User: How can a nanobody grip a site where greasy side chains lie among charges of both signs and exposed loop backbone? The target is an ArsR-family transcriptional regulator from Geovibrionaceae.

Target sequence: MENKVDVFKALGDNNRLRILSMLNVRELCVCEINAVLKVSMSTISSHLKILRNAGLVTSRKDGRWIIYRLETSNGERAALIRQSLGFIAEEQDIKDDLKKLGTVSPENCSTV

Starting nanobody: EVQLVESGGGLVQPGGSLRLSCAASGGSIYESFRGWFRQAPGKEREFVAAIYPKQGIRAYADSVKGRFTISADNSKNTAYLQMNSLKPEDTAVYYCAKISRSRKVDWGQGTLVTVSS

Backbone model:
């Protein structure tokens, strides 16, 4: 029961839902998420840790960057993500985030 | 590897319309297609419009909202930018771009749009 509760706890935050909505578009680094959310890099990293520990996102290294993407190999979690993002898709904050994301290029992400 | 070729640029009077096309080869335009950018003389390349077909989301720069419409046609492997009510400030080289799931950005060669009397 406890591991499944962590999934629902991870979904129960405004910033984490916004992060998931952006990752539904493409994989992102922390700097790209920061460009949209305007919260500190450390806050975003903490949110991503919570999401990863809940099995909702995964990561890989690409040089010195860590790249995050939605978990797609677990059918139950993928279905929860899809339903949760569908529930919030028409929220103005989500629409605004995705518009801002459209202006963010991986090439513009700071090095380091 | 996807190759992107822009077309449809030209000279048009203020208030006129043009439709830009971005034809893709070597891959589907629906996968990771991002949109259109432009670069005016002496300026940096700026965002114009993006489409996220799977999410059903279209995004536009504030300067083009209500005048430009982005779309894609998978059967023709082509994306479009319909530009209406053109202004002299829209004069630029227009580029289409695709960002792959692996974050690689592919750019086209550009097509010039000139809005002038």
């Amino acid at each position: 029961m406890e591991n499944k509760v962590d999934v629902f706890k991870a979904l129960g935050d405004n910033n984490r839902l916004r992060i998931l909505s952006m990752l539904n578009v493409r994989e992102l680094c922390v700097c790209e998420i920061n460009a949209v959310l305007k919260v500190s890099m450390s806050t975003i990293s903490s949110h991503l840790k919570i999401l990863r520990n809940a099995g909702l996102v995964t990561s890989r290294k690409d040089g010195r960057w860590i790249i995050y993407r939605l978990e797609t190999s677990n059918g139950e979690r993928a279905a929860l993500i899809r339903q949760s993002l569908g529930f919030i898709a028409e929220e103005q904050d989500i629409k605004d985030d995705l518009k801002k994301l459209g202006t963010v290029s991986p090439e513009n992400c700071s090095t380091v | 590897e996807v190759q992107l070729v822009e077309s449809g640029g030209g000279l048009v009077q203020p208030g006129g319309s043009l439709r830009l096309s971005c034809a893709a080869s070597g891959g589907s335009i629906y996968e990771s297609f991002r949109g259109w950018f432009r670069q005016a003389p002496g300026k940096e390349r700026e965002f114009v419009a993006a489409i996220y077909p799977k999410q059903g989301i279209r995004a536009y720069a504030d300067s083009v909202k209500g005048r430009f419409t982005i779309s894609a046609d998978n059967s023709k492997n082509t994306a479009y930018l319909q530009m209406n009510s053109l202004k002299p400030e829209d004069t630029a080289v227009y580029y289409c771009a695709k960002i792959s799931r692996s974050r690689k950005v592919d750019w086209g060669q550009g097509t010039l749009v000139t809005v002038s009397s």

Reply: It has to cover nonpolar surface while finding partners for the polar groups it buries. All structures and binding outcomes here are computed predictions, not measurements. Numbering is sequential along each chain and follows no antibody scheme.

User: The starting nanobody has no reliable docked position, so the contacts of its CDR1 Ser28 are unknown. What would you expect S28A to do to binding?

Reply: Probably strengthen it, making this mutant the current lead. Ala28 makes no lasting target contact, so the gain is unexplained.

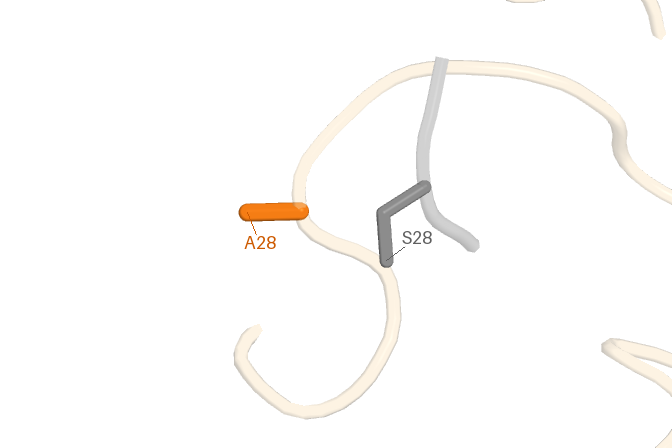
S28A, with the old side chain gray and the new orange; target residues, blue elsewhere, are too distant to draw. Here and below, any dashes link polar atoms that lie close in one sampled model; only those that persist from model to model count as bonds in the text.

User: Gln55 in CDR2 grazes the target's Val25 and Leu98. Tighter or looser binding after Q55F?

Reply: Tighter, by prediction, and the substitution stays. Phe55 rests against target Asn24 and Val25, suggesting this patch welcomes a nonpolar partner. Elsewhere, the binder's Phe33 and Phe37 gain packing, while its Tyr52 leaves target Gly102.

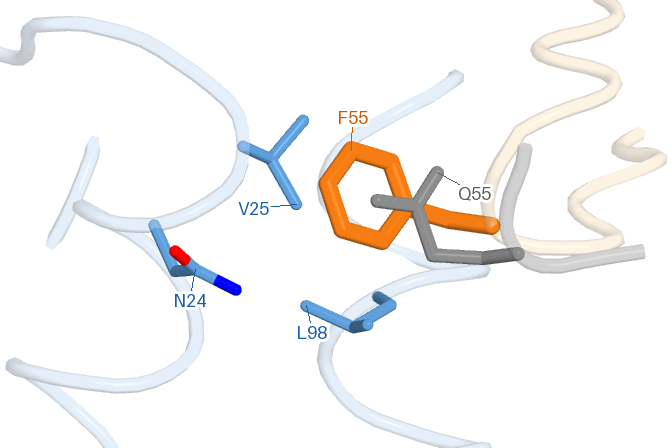
Q55F beside target Asn24, Val25 and Leu98.

User: Arg101 in CDR3 hydrogen-bonds to the backbone of target Asn24 and pairs backbone to backbone with Glu27. Does R101D bind better or worse than the current lead?

Reply: Far worse, by prediction, with no dependable placement. A short, acidic side chain probably suits neither a backbone carbonyl nor the nearby glutamate.

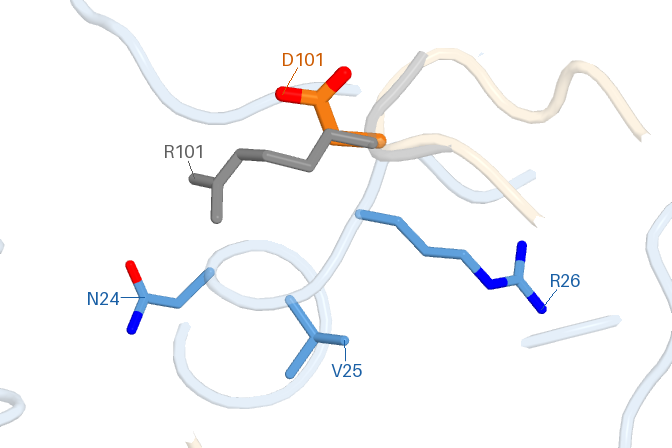
R101D beside target Asn24, Val25 and Arg26.

User: Next to that arginine, Ser102 hydrogen-bonds through its backbone to target Arg60. Does R101L with S102D make the association less stable?

Reply: Yes, predicted stability falls. Leu101 keeps the Glu27 pairing but loses the Asn24 bond, and Asp102 only brushes target Glu27 and Arg60. Either substitution could be responsible.

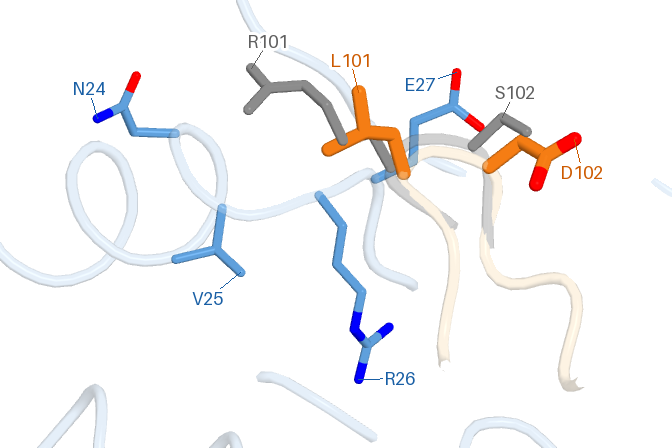
R101L and S102D beside target Asn24, Val25, Arg26 and Glu27.

User: Val105 in CDR3 sits against target Pro106. What should V105S do to binding?

Reply: It is expected to weaken it greatly, and no convincing complex emerges. Small, polar serine is probably a poor cover for the proline ring.

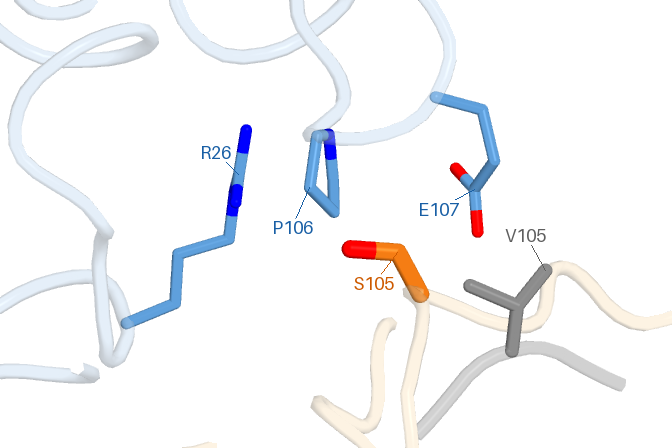
V105S beside target Arg26, Pro106 and Glu107.

User: Ser100 in CDR3 just reaches target Arg26. Tighter or looser after S100E?

Reply: Looser, as modelled. Glu100 still only skims Arg26, with no salt bridge, and the binder's Arg103 loses packing against target Cys29 and Glu32. A nearby opposite charge is apparently not enough.

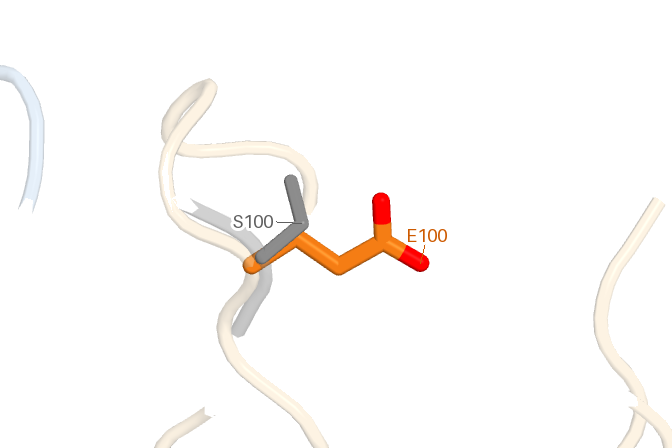
S100E, with no target residue near enough to draw.

User: Ser102 bonds to target Arg60, while Arg103 forms a salt bridge with target Glu32 and lies against Glu27, Leu28, Cys29, Ile67 and Pro106. Is binding better or worse with S102R and R103T?

Reply: The prediction is far worse, with no settled binding position. Losing Arg103's network is a plausible cause, but added bulk at 102 could also matter.

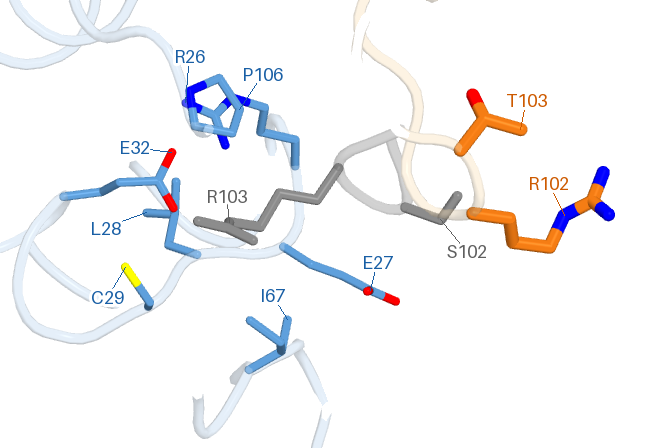
S102R and R103T overlaid on the earlier design's pose, near target Glu27, Cys29, Glu32 and Pro106.

User: Phe55 contacts target Asn24 and Val25. Does F55L destabilize the association?

Reply: No, computed stability is about the same, and Phe55 stays. Leucine only grazes target Val25 and Leu98, so close aromatic packing seems dispensable here.

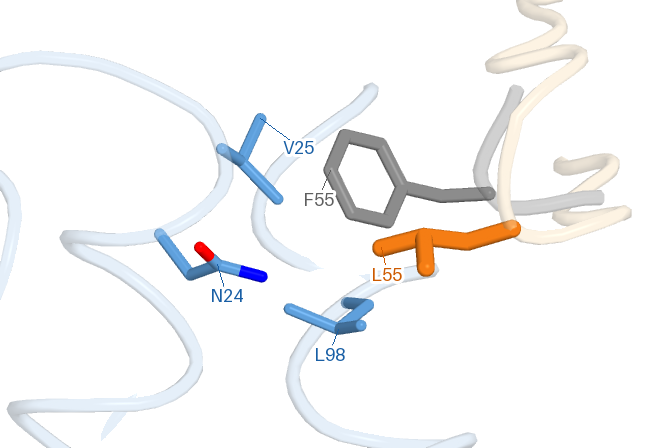
F55L beside target Asn24, Val25 and Leu98.

User: What would you expect from S102H, given serine's backbone bond to target Arg60?

Reply: Much weaker predicted binding. His102 packs against and hydrogen-bonds to target Glu27, but the Arg60 bond disappears. The larger side chain may shift the loop.

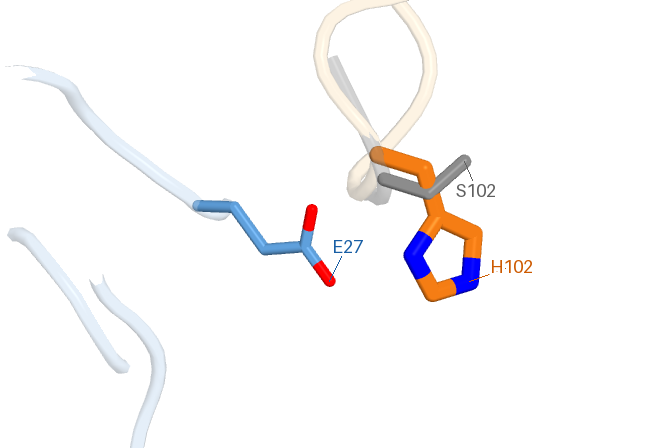
S102H beside target Glu27.

User: Phe33 in CDR1 covers target Val25, Arg26, Leu101 and Gly102. Tighter or looser after F33Q?

Reply: Predicted tighter, and this becomes the current lead. Gln33 touches Gly102 and hydrogen-bonds to its backbone, while the binder's Phe47 and Ala50 lose their packing there. Satisfying exposed backbone may be worth more than covering it with a ring.

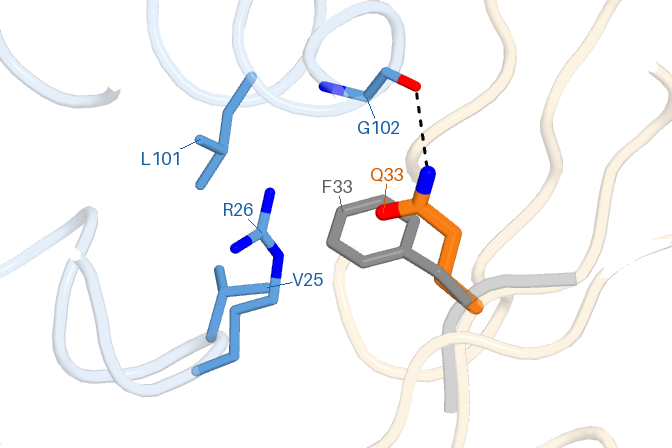
F33Q beside target Val25, Arg26, Leu101 and Gly102.

User: Tyr52 in CDR2 leans on target Val25, and Arg101 bonds to target Asn24 and Glu27. Do Y52L and R101K together leave binding better or worse?

Reply: Better, as computed, and both carry forward. Leu52 spans target Val25 and Leu98, while Lys101 keeps only the Glu27 backbone pairing. The binder's Phe55 also reaches Leu98, and its Gln33 bonds to target Arg26. A snugger hydrophobic fit may help, but neither substitution can be credited alone.

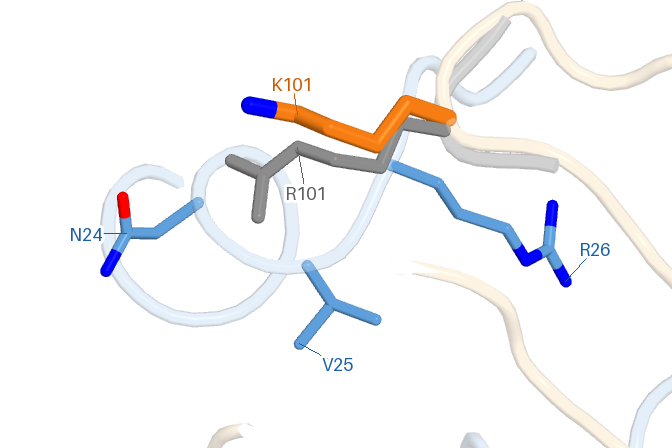
R101K beside target Asn24, Val25 and Arg26.

User: Ile57 in CDR2 lies along the target helix at Lys95, Leu98 and Lys99. Does I57S make the association less stable?

Reply: Yes, far less stable in the prediction. Ser57 scarcely reaches Leu98, and the binder's Phe55 slips off target Asn24 and Val25. Isoleucine probably supplies needed cover for the leucine and the lysines' hydrocarbon stems.

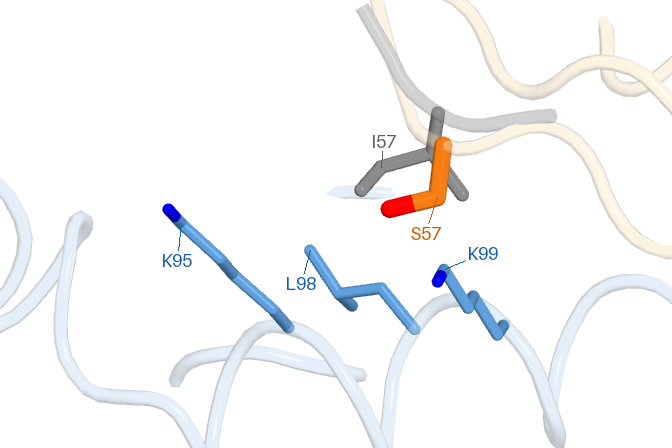
I57S beside target Lys95, Leu98 and Lys99.

User: Leu52 bridges target Val25 and Leu98. What should L52S do to binding?

Reply: It is predicted to weaken it sharply. Ser52 holds no steady contact, and the binder's Ile57 loses target Lys95. Serine seems too small and polar for this patch.

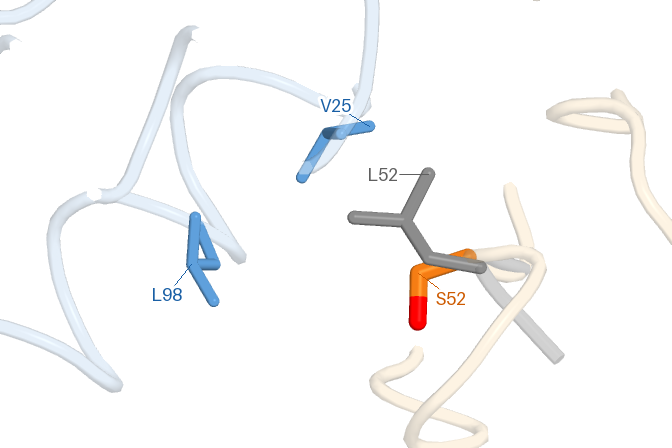
L52S beside target Val25 and Leu98.

User: In CDR3, Ile99 meets target Arg26 and Pro106, and Ser100 skims Arg26. Tighter or looser after I99F with S100Y?

Reply: Looser, by prediction. Phe99 adds target Ser105 and Tyr100 gains nothing, while the binder's Ser102 loses its Arg60 bond. Together the rings may crowd the loop.

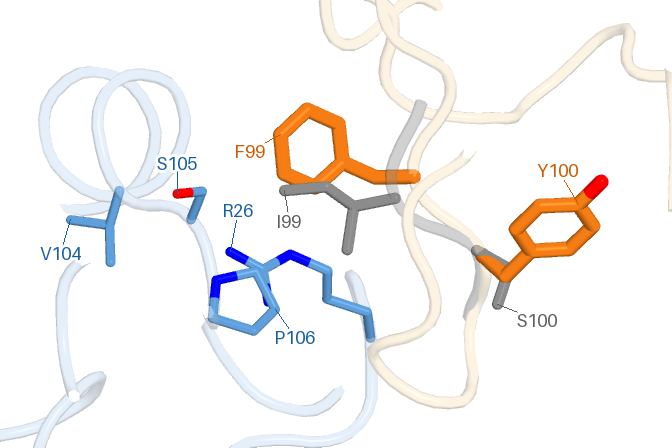
I99F and S100Y beside target Arg26, Val104, Ser105 and Pro106.

User: Phe55 now touches target Asn24, Val25 and Leu98. Is F55W better or worse than the current lead?

Reply: Neither; modelled binding looks about equal, so Phe55 remains. Trp55 loses Asn24 but covers Val25 and Leu98, suggesting room for a larger ring without any reward.

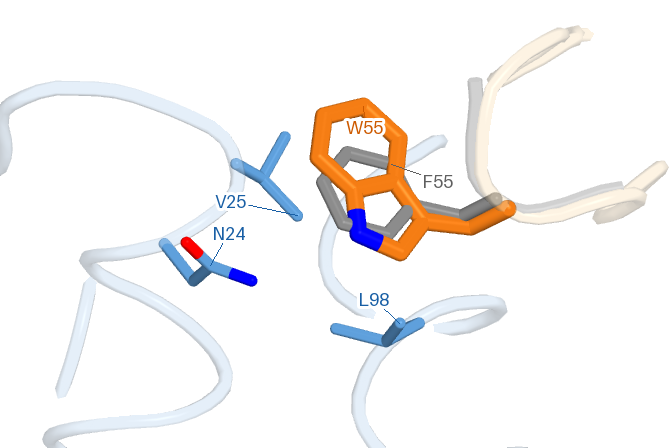
F55W beside target Asn24, Val25 and Leu98.

User: Glu31 in CDR1 brushes target Val25, which Leu52 covers along with Leu98. Does E31Q with L52A destabilize the complex?

Reply: Yes, severely by prediction, leaving no reliable docking. Shrinking Leu52 is the likelier cause, given L52S, though this mutant doesn't isolate it.

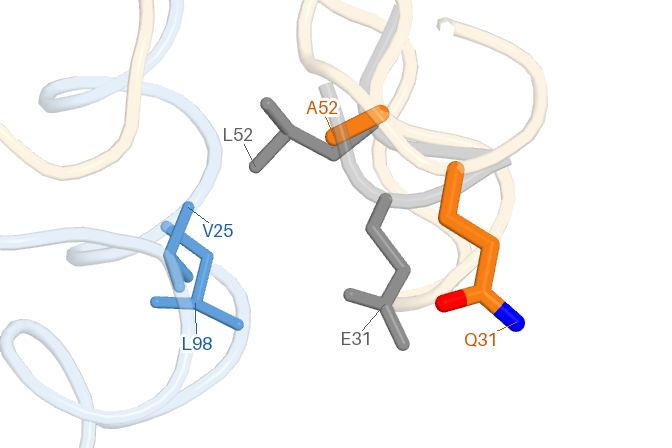
E31Q and L52A overlaid on the earlier design's pose, near target Val25 and Leu98.

User: What would you expect from F55M, replacing the ring that lies on target Asn24, Val25 and Leu98?

Reply: Weaker predicted binding. Met55 touches the same residues, so contacts don't explain the drop. Its flexible chain may cost more to hold still.

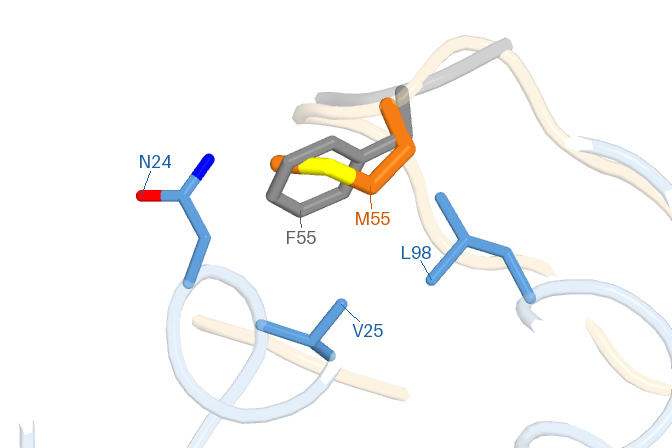
F55M beside target Asn24, Val25 and Leu98.

User: Ser102 still bonds to target Arg60. Tighter or looser after S102D alone?

Reply: Neither, really, as computed, and serine stays. Asp102 preserves the backbone bond, probably because it is compact. That points toward R101L in the earlier pair, although the surrounding design has since changed.

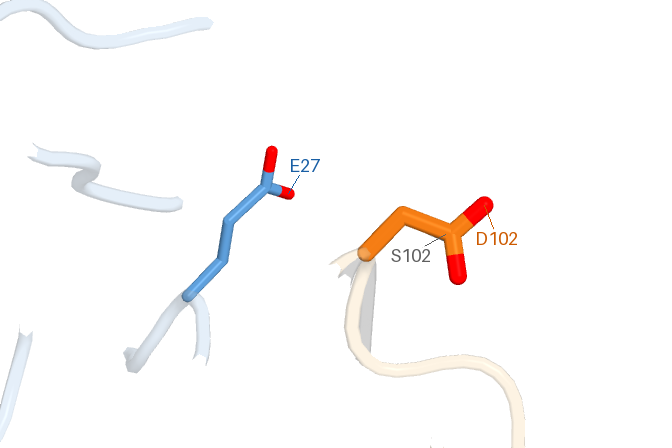
S102D beside target Glu27.

User: Val105 rests on target Pro106. Does V105H leave binding better or worse?

Reply: Far worse, in the prediction. His105 touches target Ser105 as well as Pro106, but the binder's Trp107, Ser102 and Leu52 lose contacts with target Glu107, Arg60 and Leu98, respectively. A bulky polar ring may unseat the interface.

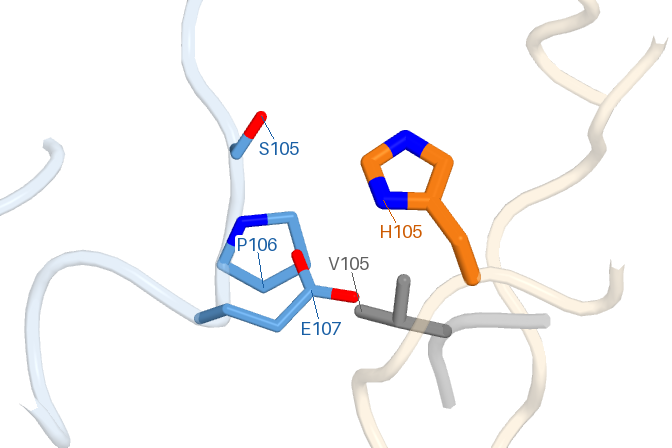
V105H beside target Ser105, Pro106 and Glu107.

User: Which design comes out best?

Reply: The one carrying S28A, F33Q, Y52L, Q55F and R101K. It has a confidently modelled interface and far better predicted binding than the start.

Final sequence: EVQLVESGGGLVQPGGSLRLSCAASGGAIYESQRGWFRQAPGKEREFVAAILPKFGIRAYADSVKGRFTISADNSKNTAYLQMNSLKPEDTAVYYCAKISKSRKVDWGQGTLVTVSS

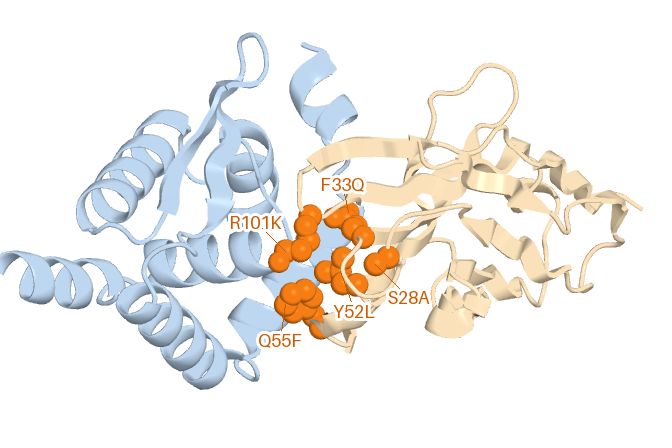
The final complex, with the target pale blue, the binder pale orange and side chains that differ from the start as orange spheres.

User: What does this target want from a binder?

Reply: The predictions favor a hydrophobic CDR2 over the target's Val25 and Leu98: leucine at 52, isoleucine at 57 and phenylalanine at 55, where leucine or tryptophan does about as well and methionine does worse. In CDR1 they favor polar Gln33, which in the final complex hydrogen-bonds to target Arg26 and the backbones of Leu101, Gly102 and Val104.

In CDR3 they favor a long, basic residue at 101, a compact one at 102 that preserves the backbone bond to target Arg60, and valine at 105 against target Pro106. Arg103, with its salt bridge to target Glu32, looks worth keeping, though it is never changed alone. Framework Phe47 and Trp107 add contacts with target Thr103 and Glu107.

They disfavor serine at 52, 57 or 105, acidic residues at 100 or 101, and added rings in CDR3, where a new contact tends to come at the cost of existing ones.